Student: The target is the RNA-binding protein KhpA from Myxococcia: MNELVKTIVASIVDAPTEVRTFVVESGSTIVIELTVARDDIGKVIGRQGSMARSLRTILSNAATKLQRRSVLQIIE

The starting binder is a nanobody: QVQLVESGGGLVRPGGSLRLSCAASGSISSLFMVGWYRQAPGKQRELVARIISDGSKHYADSVKGRFTISRDNAKNAVYLQMNSLKPEDTAVYYCNAIDDSDDGTSYWGQGTQVTVSS

In silico complex, binder last:
Amino acid sequence: MNELVKTIVASIVDAPTEVRTFVVESGSTIVIELTVARDDIGKVIGRQGSMARSLRTILSNAATKLQRRSVLQIIE
Amino acid sequence: QVQLVESGGGLVRPGGSLRLSCAASGSISSLFMVGWYRQAPGKQRELVARIISDGSKHYADSVKGRFTISRDNAKNAVYLQMNSLKPEDTAVYYCNAIDDSDDGTSYWGQGTQVTVSS
Repeated sequence: MNELVKTIVASIVDAPTEVRTFVVESGSTIVIELTVARDDIGKVIGRQGSMARSLRTILSNAATKLQRRSVLQIIE
Repeated sequence: QVQLVESGGGLVRPGGSLRLSCAASGSISSLFMVGWYRQAPGKQRELVARIISDGSKHYADSVKGRFTISRDNAKNAVYLQMNSLKPEDTAVYYCNAIDDSDDGTSYWGQGTQVTVSS
């Protein structure tokens, strides 16, 4: 799950080496904490949050296959 | 919709203690995860501590043994007890919560300043 997020985000940001993920799991919930370079935050959020929503949809569908709930937290 | 308000920040000498409070406008028992982050000038926001709905806690290596996170459902608050404070702990401290909805909505407070200086 976190490698999927890391791969996608690294493809769209200017500083891919600054992309970090951290995973928190409890019960069926997986929280992925995403950190990117400050100047890349806008790319990950997207206009009116559109990129963040797309990332969350991809992760939600992948988590449903594993019978899990996913949460993507973007650290600003 | 949840609003978080931090309090308890201030100026303290090295070695001193502070207790931060994070009050929620909604029920804190409905939150999956509550945490404290901090941001020093010119640096990115970093995790300090978090508490998960199952009661488990996680601390950044730099604060282990000095800081304690706790939750009080009756007072609808999460606390960060900060002991043995050092100048490098100086930052704005933010409360963050993730609710228990299907999508896990994230909420941030406005922050409280902690300054450790002689």

Where do they meet?

Tutor: Mostly on the target's strands. Numbering each chain sequentially, binder Phe32 in CDR1 rests on target Ser26, Thr29 and Val31. In CDR2, Arg50 forms a salt bridge with target Glu33, and Asp54 hydrogen-bonds to target Ser26. CDR3 reaches target Arg69, Val71 and Gln73. All structures and binding effects here are computed rather than measured.

Student: What do D100N, D102F, D103E and T105E do?

Tutor: Predicted affinity rises, and this candidate becomes the parent sequence, the basis for further substitutions. Binder Asn100 gives up the aspartate's salt bridge to target Arg69, while Phe102 now lies against that arginine. An aromatic face suits arginine's flat charged group, though its contribution isn't isolated. Binder Glu103 makes only faint contact, and Glu105 none that persists.

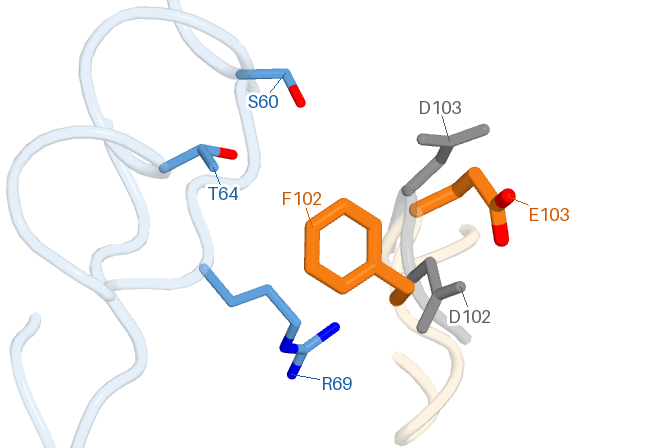
D102F and D103E, with old side chains gray, new ones orange, and target Ser60, Thr64 and Arg69 blue. These views use one predicted model apiece and draw its polar contacts as dashes; the text counts only contacts that most of the models share.

Student: And S101V, F102D and G104L?

Tutor: This candidate scores below the parent sequence. Binder Val101 keeps its backbone hydrogen bond to target Arg69, and Leu104 adds packing against Arg69 and Val71. However, binder Asp102 lacks the ring's contact, and Met33 leaves target Val24. Those losses may outweigh the leucine's gain.

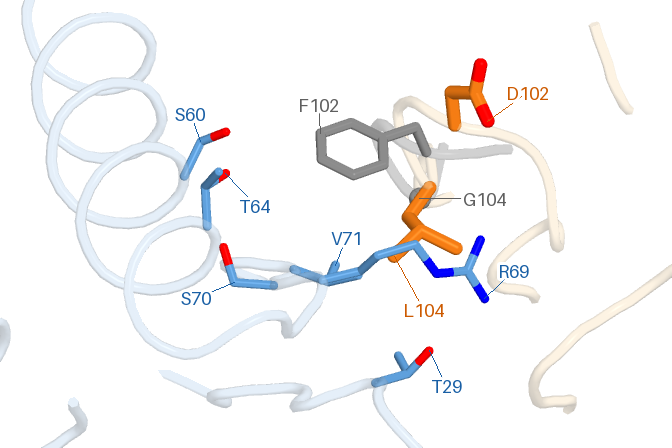
G104L and F102D near target Ser60, Arg69 and Val71.

Student: What about F32V, R50A and H58F?

Tutor: Computed binding goes down. The smaller binder Val32 only grazes the target, and Ala50 loses both the salt bridge to target Glu33 and the packing on Phe22 and Val24. Binder Phe58 covers that hydrophobic pair, apparently without making up the difference.

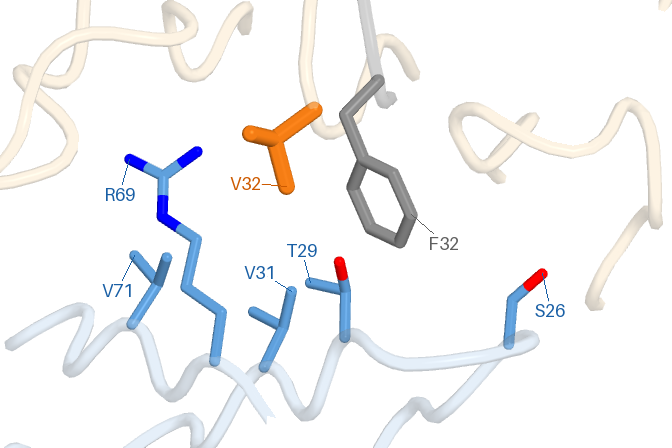
F32V beside target Ser26, Thr29 and Val31.

Student: What happens with R50L alone?

Tutor: Predicted affinity is higher, and Leu50 is carried forward. It gives up the arginine's contacts and merely brushes target Val31, but the pose shifts. Binder Phe32 moves onto target Arg69 and Val71, and binder Met33 onto target Val31. In this pose, binder Phe102 meets the target's helical Ser60 and Asn61, and binder Glu105 pairs with target Arg53. The gain probably comes from this rearrangement.

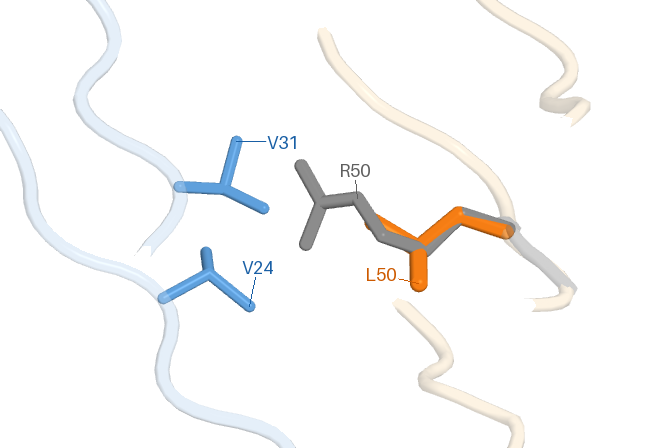
R50L near target Val24 and Val31, with the old binder overlaid on the new pose.

Student: How do H58S, F102S, E103D and E105T fare?

Tutor: Predicted affinity falls sharply. Every side chain gets smaller. Binder position 58 loses its packing on target Val24, while 102 and 103 leave target Ser60, Asn61 and Thr57. Neutral binder Thr105 cannot keep the salt bridge to target Arg53. CDR3 seems to lose its hold on the helix.

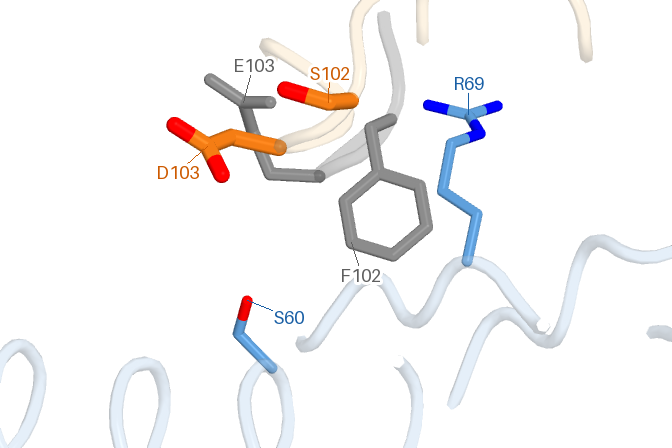
E103D and F102S with target Ser60 and Arg69, the old binder overlaid on the new pose.

Student: And L50R, H58Y, N100D and F102Y?

Tutor: The candidate scores far below the parent sequence. Binder Arg50 and Asp100 regain their salt bridges to target Glu33 and Arg69. But the pose shifts, binder Phe32 returns to its starting patch, and Tyr102 sits on target Arg69 instead of the helix. Restoring salt bridges apparently doesn't compensate for losing that arrangement.

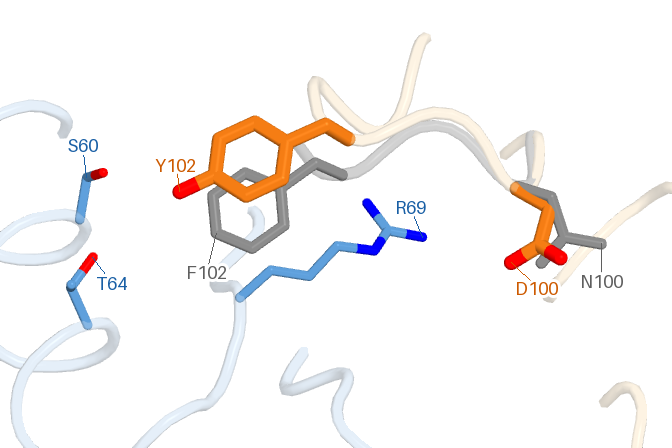
F102Y and N100D with target Ser60, Thr64 and Arg69, the old binder overlaid on the new pose.

Student: What follows from N100D, F102A, E103D and E105T?

Tutor: They are expected to reduce affinity. Binder Asp100 pairs with target Arg69 again, but the shortened side chains at 102, 103 and 105 abandon the helix. The pose shifts even with binder Leu50 present, suggesting that CDR3 helps maintain it.

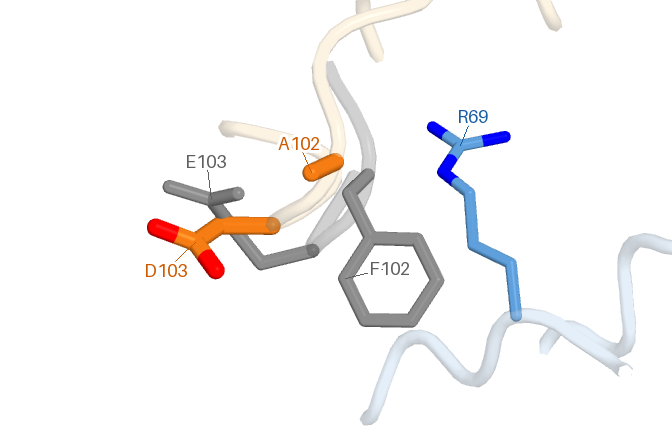
F102A and E103D near target Arg69, with the old binder overlaid on the new pose.

Student: What about S56Y, K57I and G104Y?

Tutor: Computed binding goes up, and all three join the parent sequence. Binder Tyr104 covers target Arg69 and Val71, which glycine hardly reaches. Binder Tyr56 replaces a hydrogen bond to target Ser26 with packing, and Asp54 regains its bond to that serine. Binder Ile57 has no lasting contact. The added aromatic surface plausibly helps, but neither ring is tested alone.

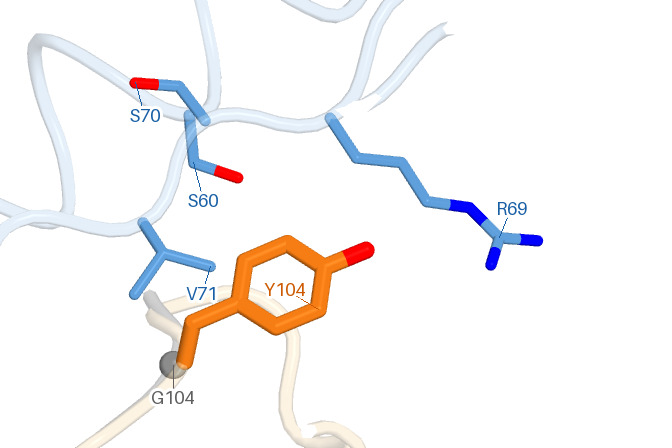
G104Y beside target Ser60, Arg69, Ser70 and Val71.

Student: And I52V, E103R and S106G?

Tutor: Predicted affinity is much lower. Binder Val52 loses already faint contacts, Gly106 drops the hydrogen bond to target Gln73, and binder Phe102 leaves target Ser60. E103R also puts positive charge near target Arg53 and Arg56, where repulsion is plausible.

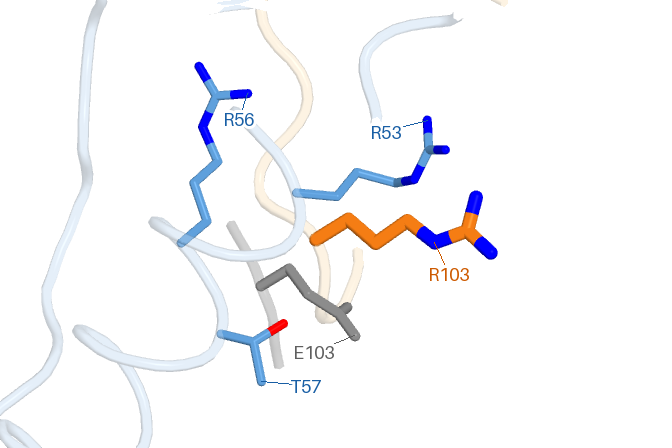
E103R near target Arg53, Arg56 and Thr57.

Student: How about F102A, E103D and Y104G?

Tutor: Computed binding goes down steeply. Removing both rings strips packing from target Ser60, Asn61, Arg69 and Val71, and binder Glu105 loses its salt bridge. New hydrogen bonds, including one from binder Asp103 to target Thr57, seem a poor exchange for that surface.

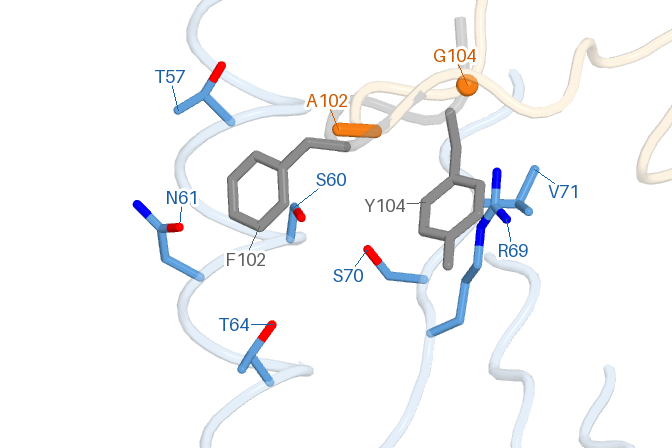
Y104G and F102A with target Ser60, Asn61, Arg69 and Val71.

Student: What does E103P do by itself?

Tutor: It is expected to reduce affinity greatly. Binder Pro103 packs against target Arg56, which glutamate only skims, but neighbouring binder Phe102 loses its backbone hydrogen bond to target Ser60. Proline restricts the backbone and removes a negative charge near arginines, so loop shape, charge or both may matter.

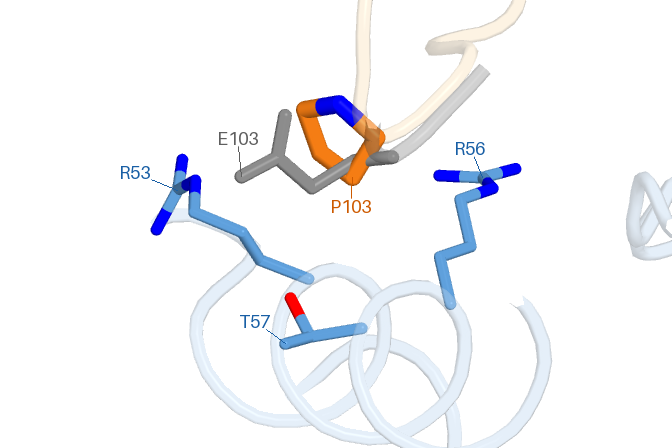
E103P beside target Arg53, Arg56 and Thr57.

Student: And F32P, H58S, Y104G and E105T?

Tutor: Predicted affinity falls a long way. Binder positions 32 and 104 both lose the rings covering target Arg69 and Val71. Binder Ser58 keeps target Val24 but not Phe22, and the salt bridge to target Arg53 disappears. These losses can't be weighed separately.

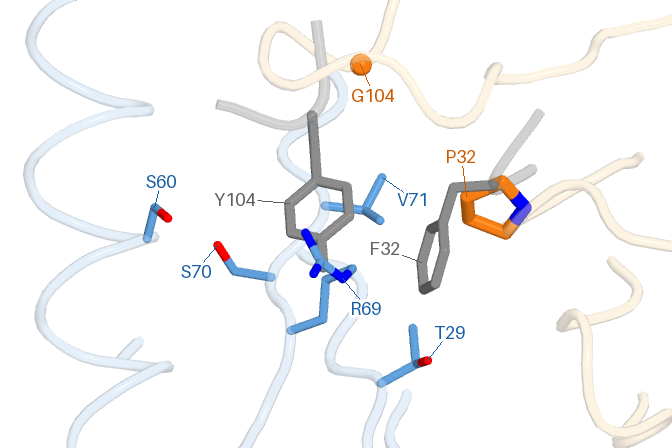
F32P and Y104G with target Thr29, Arg69 and Val71.

Student: What about S106A?

Tutor: It scores below the parent sequence. Alanine lacks the hydroxyl through which binder Ser106 bonds to target Gln73, and it only grazes target Arg56 and Gln73. That suggests the small polar group is useful.

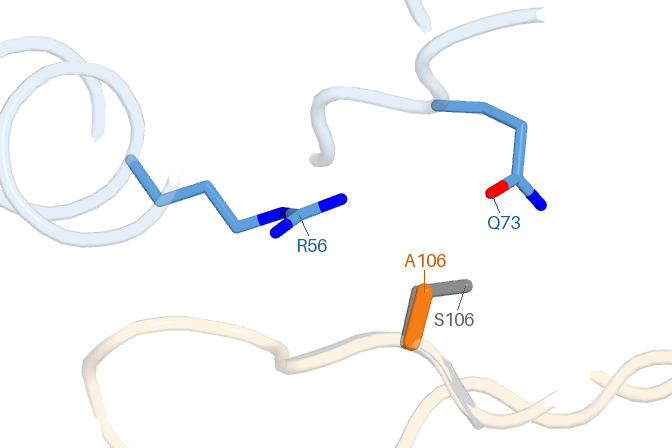
S106A near target Arg56 and Gln73.

Student: And S106N?

Tutor: Predicted affinity is far lower. Binder Asn106 still hydrogen-bonds to target Gln73, but binder Glu105 loses target Arg53. So the bond alone isn't sufficient. Serine may be small enough to make it without disturbing its neighbour.

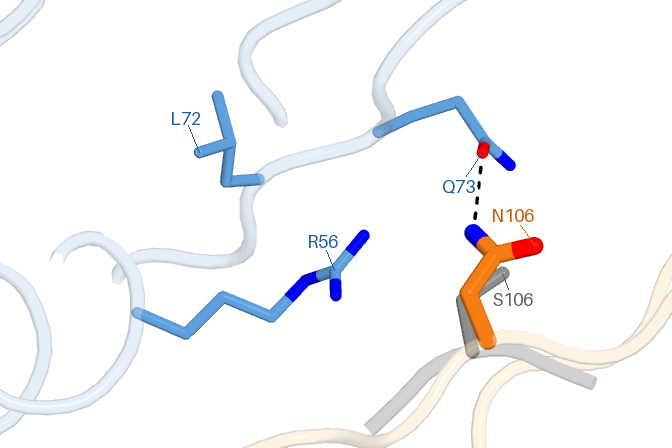
S106N with target Arg56, Leu72 and Gln73.

Student: What happens with D54I?

Tutor: Computed binding goes down markedly. Isoleucine's side chain cannot make binder Asp54's hydrogen bond to target Ser26, which may matter. The candidate has no reliable predicted placement, though, so its contacts can't explain the result.

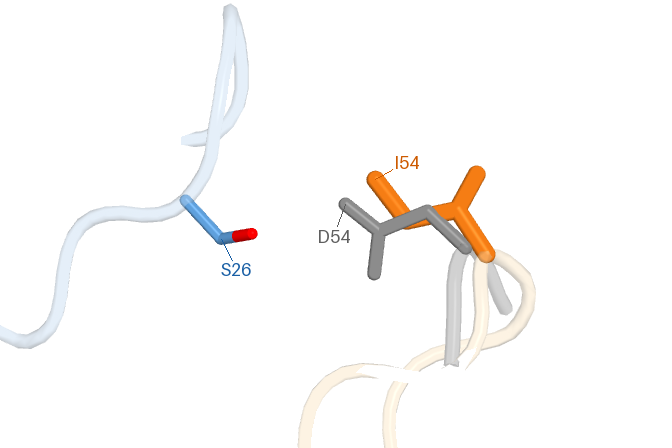
D54I near target Ser26, with the variant overlaid on the earlier design's pose.

Student: How do F32Q, D54S, E103H and E105A fare?

Tutor: They score well below the parent sequence. The binder loses an aromatic ring and three acidic groups, including the partners of target Ser26 and Arg53. Again, the pose is too uncertain to say what replaces those contacts.

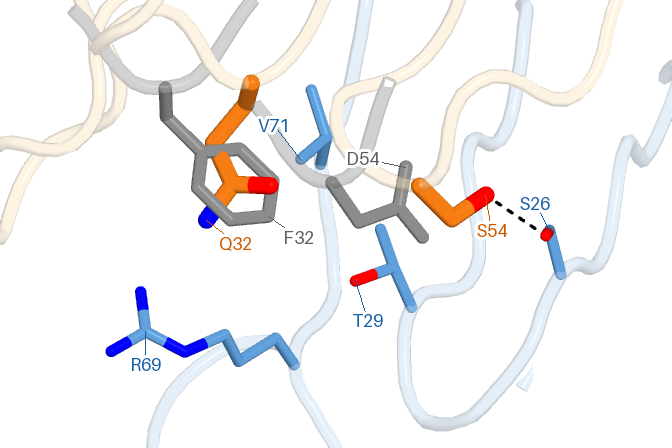
F32Q and D54S with target Ser26, Thr29, Arg69 and Val71.

Student: And D54F, E103L, E105W and S106G?

Tutor: Predicted affinity falls steeply. The binder adopts a different pose, with Phe54 against target Ala62 and Lys65 and no stable contact from the other substituted residues. Greasy side chains and glycine cannot reproduce the polar links to target Ser26, Arg53 and Gln73, which may help orient the binder.

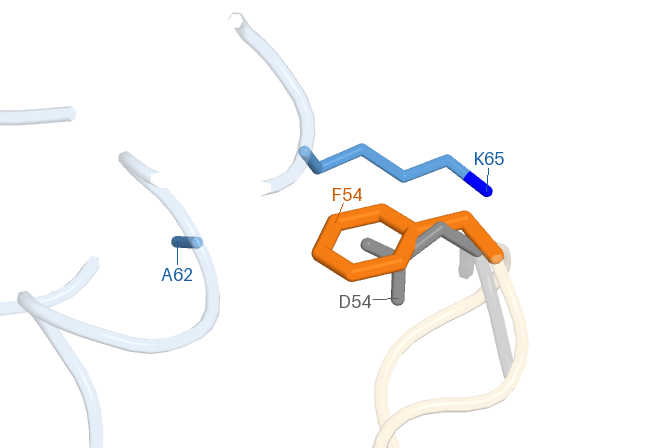
D54F near target Ala62 and Lys65, with the old binder overlaid on the new pose.

Student: Which candidate comes out best overall?

Tutor: The one carrying R50L, S56Y, K57I, D100N, D102F, D103E, G104Y and T105E. Its predicted affinity is far higher than the starting binder's, and its interface is modelled with confidence: QVQLVESGGGLVRPGGSLRLSCAASGSISSLFMVGWYRQAPGKQRELVALIISDGYIHYADSVKGRFTISRDNAKNAVYLQMNSLKPEDTAVYYCNAIDNSFEYESYWGQGTQVTVSS

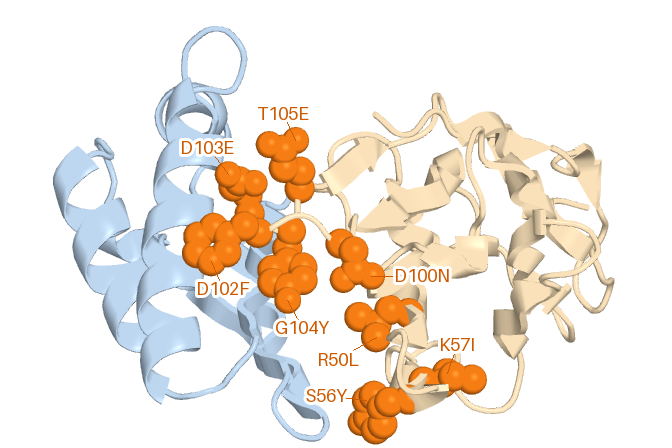
The final complex, with the target pale blue, the binder pale orange and side chains that differ from the start as orange spheres.

Student: So what does this target want from a binder?

Tutor: The predictions favor spanning its strands and helix with aromatic side chains. Binder Phe32 and Tyr104 cover target Arg69 and Val71, binder Phe102 meets target Ser60 and Asn61, and binder His58 covers target Phe22 and Val24. Acidic binder Glu105 complements target Arg53. The evidence for these comes mainly from grouped substitutions.

Single substitutions favor leucine over arginine at binder position 50, glutamate over proline at 103, aspartate at 54 facing target Ser26, and a small hydroxyl at 106 facing target Gln73, which binder Tyr37 and Asn96 also hydrogen-bond. The predictions disfavor stripping the CDR3 rings, replacing the polar anchors with hydrophobic residues, and gaining a salt bridge at the expense of the helix contacts.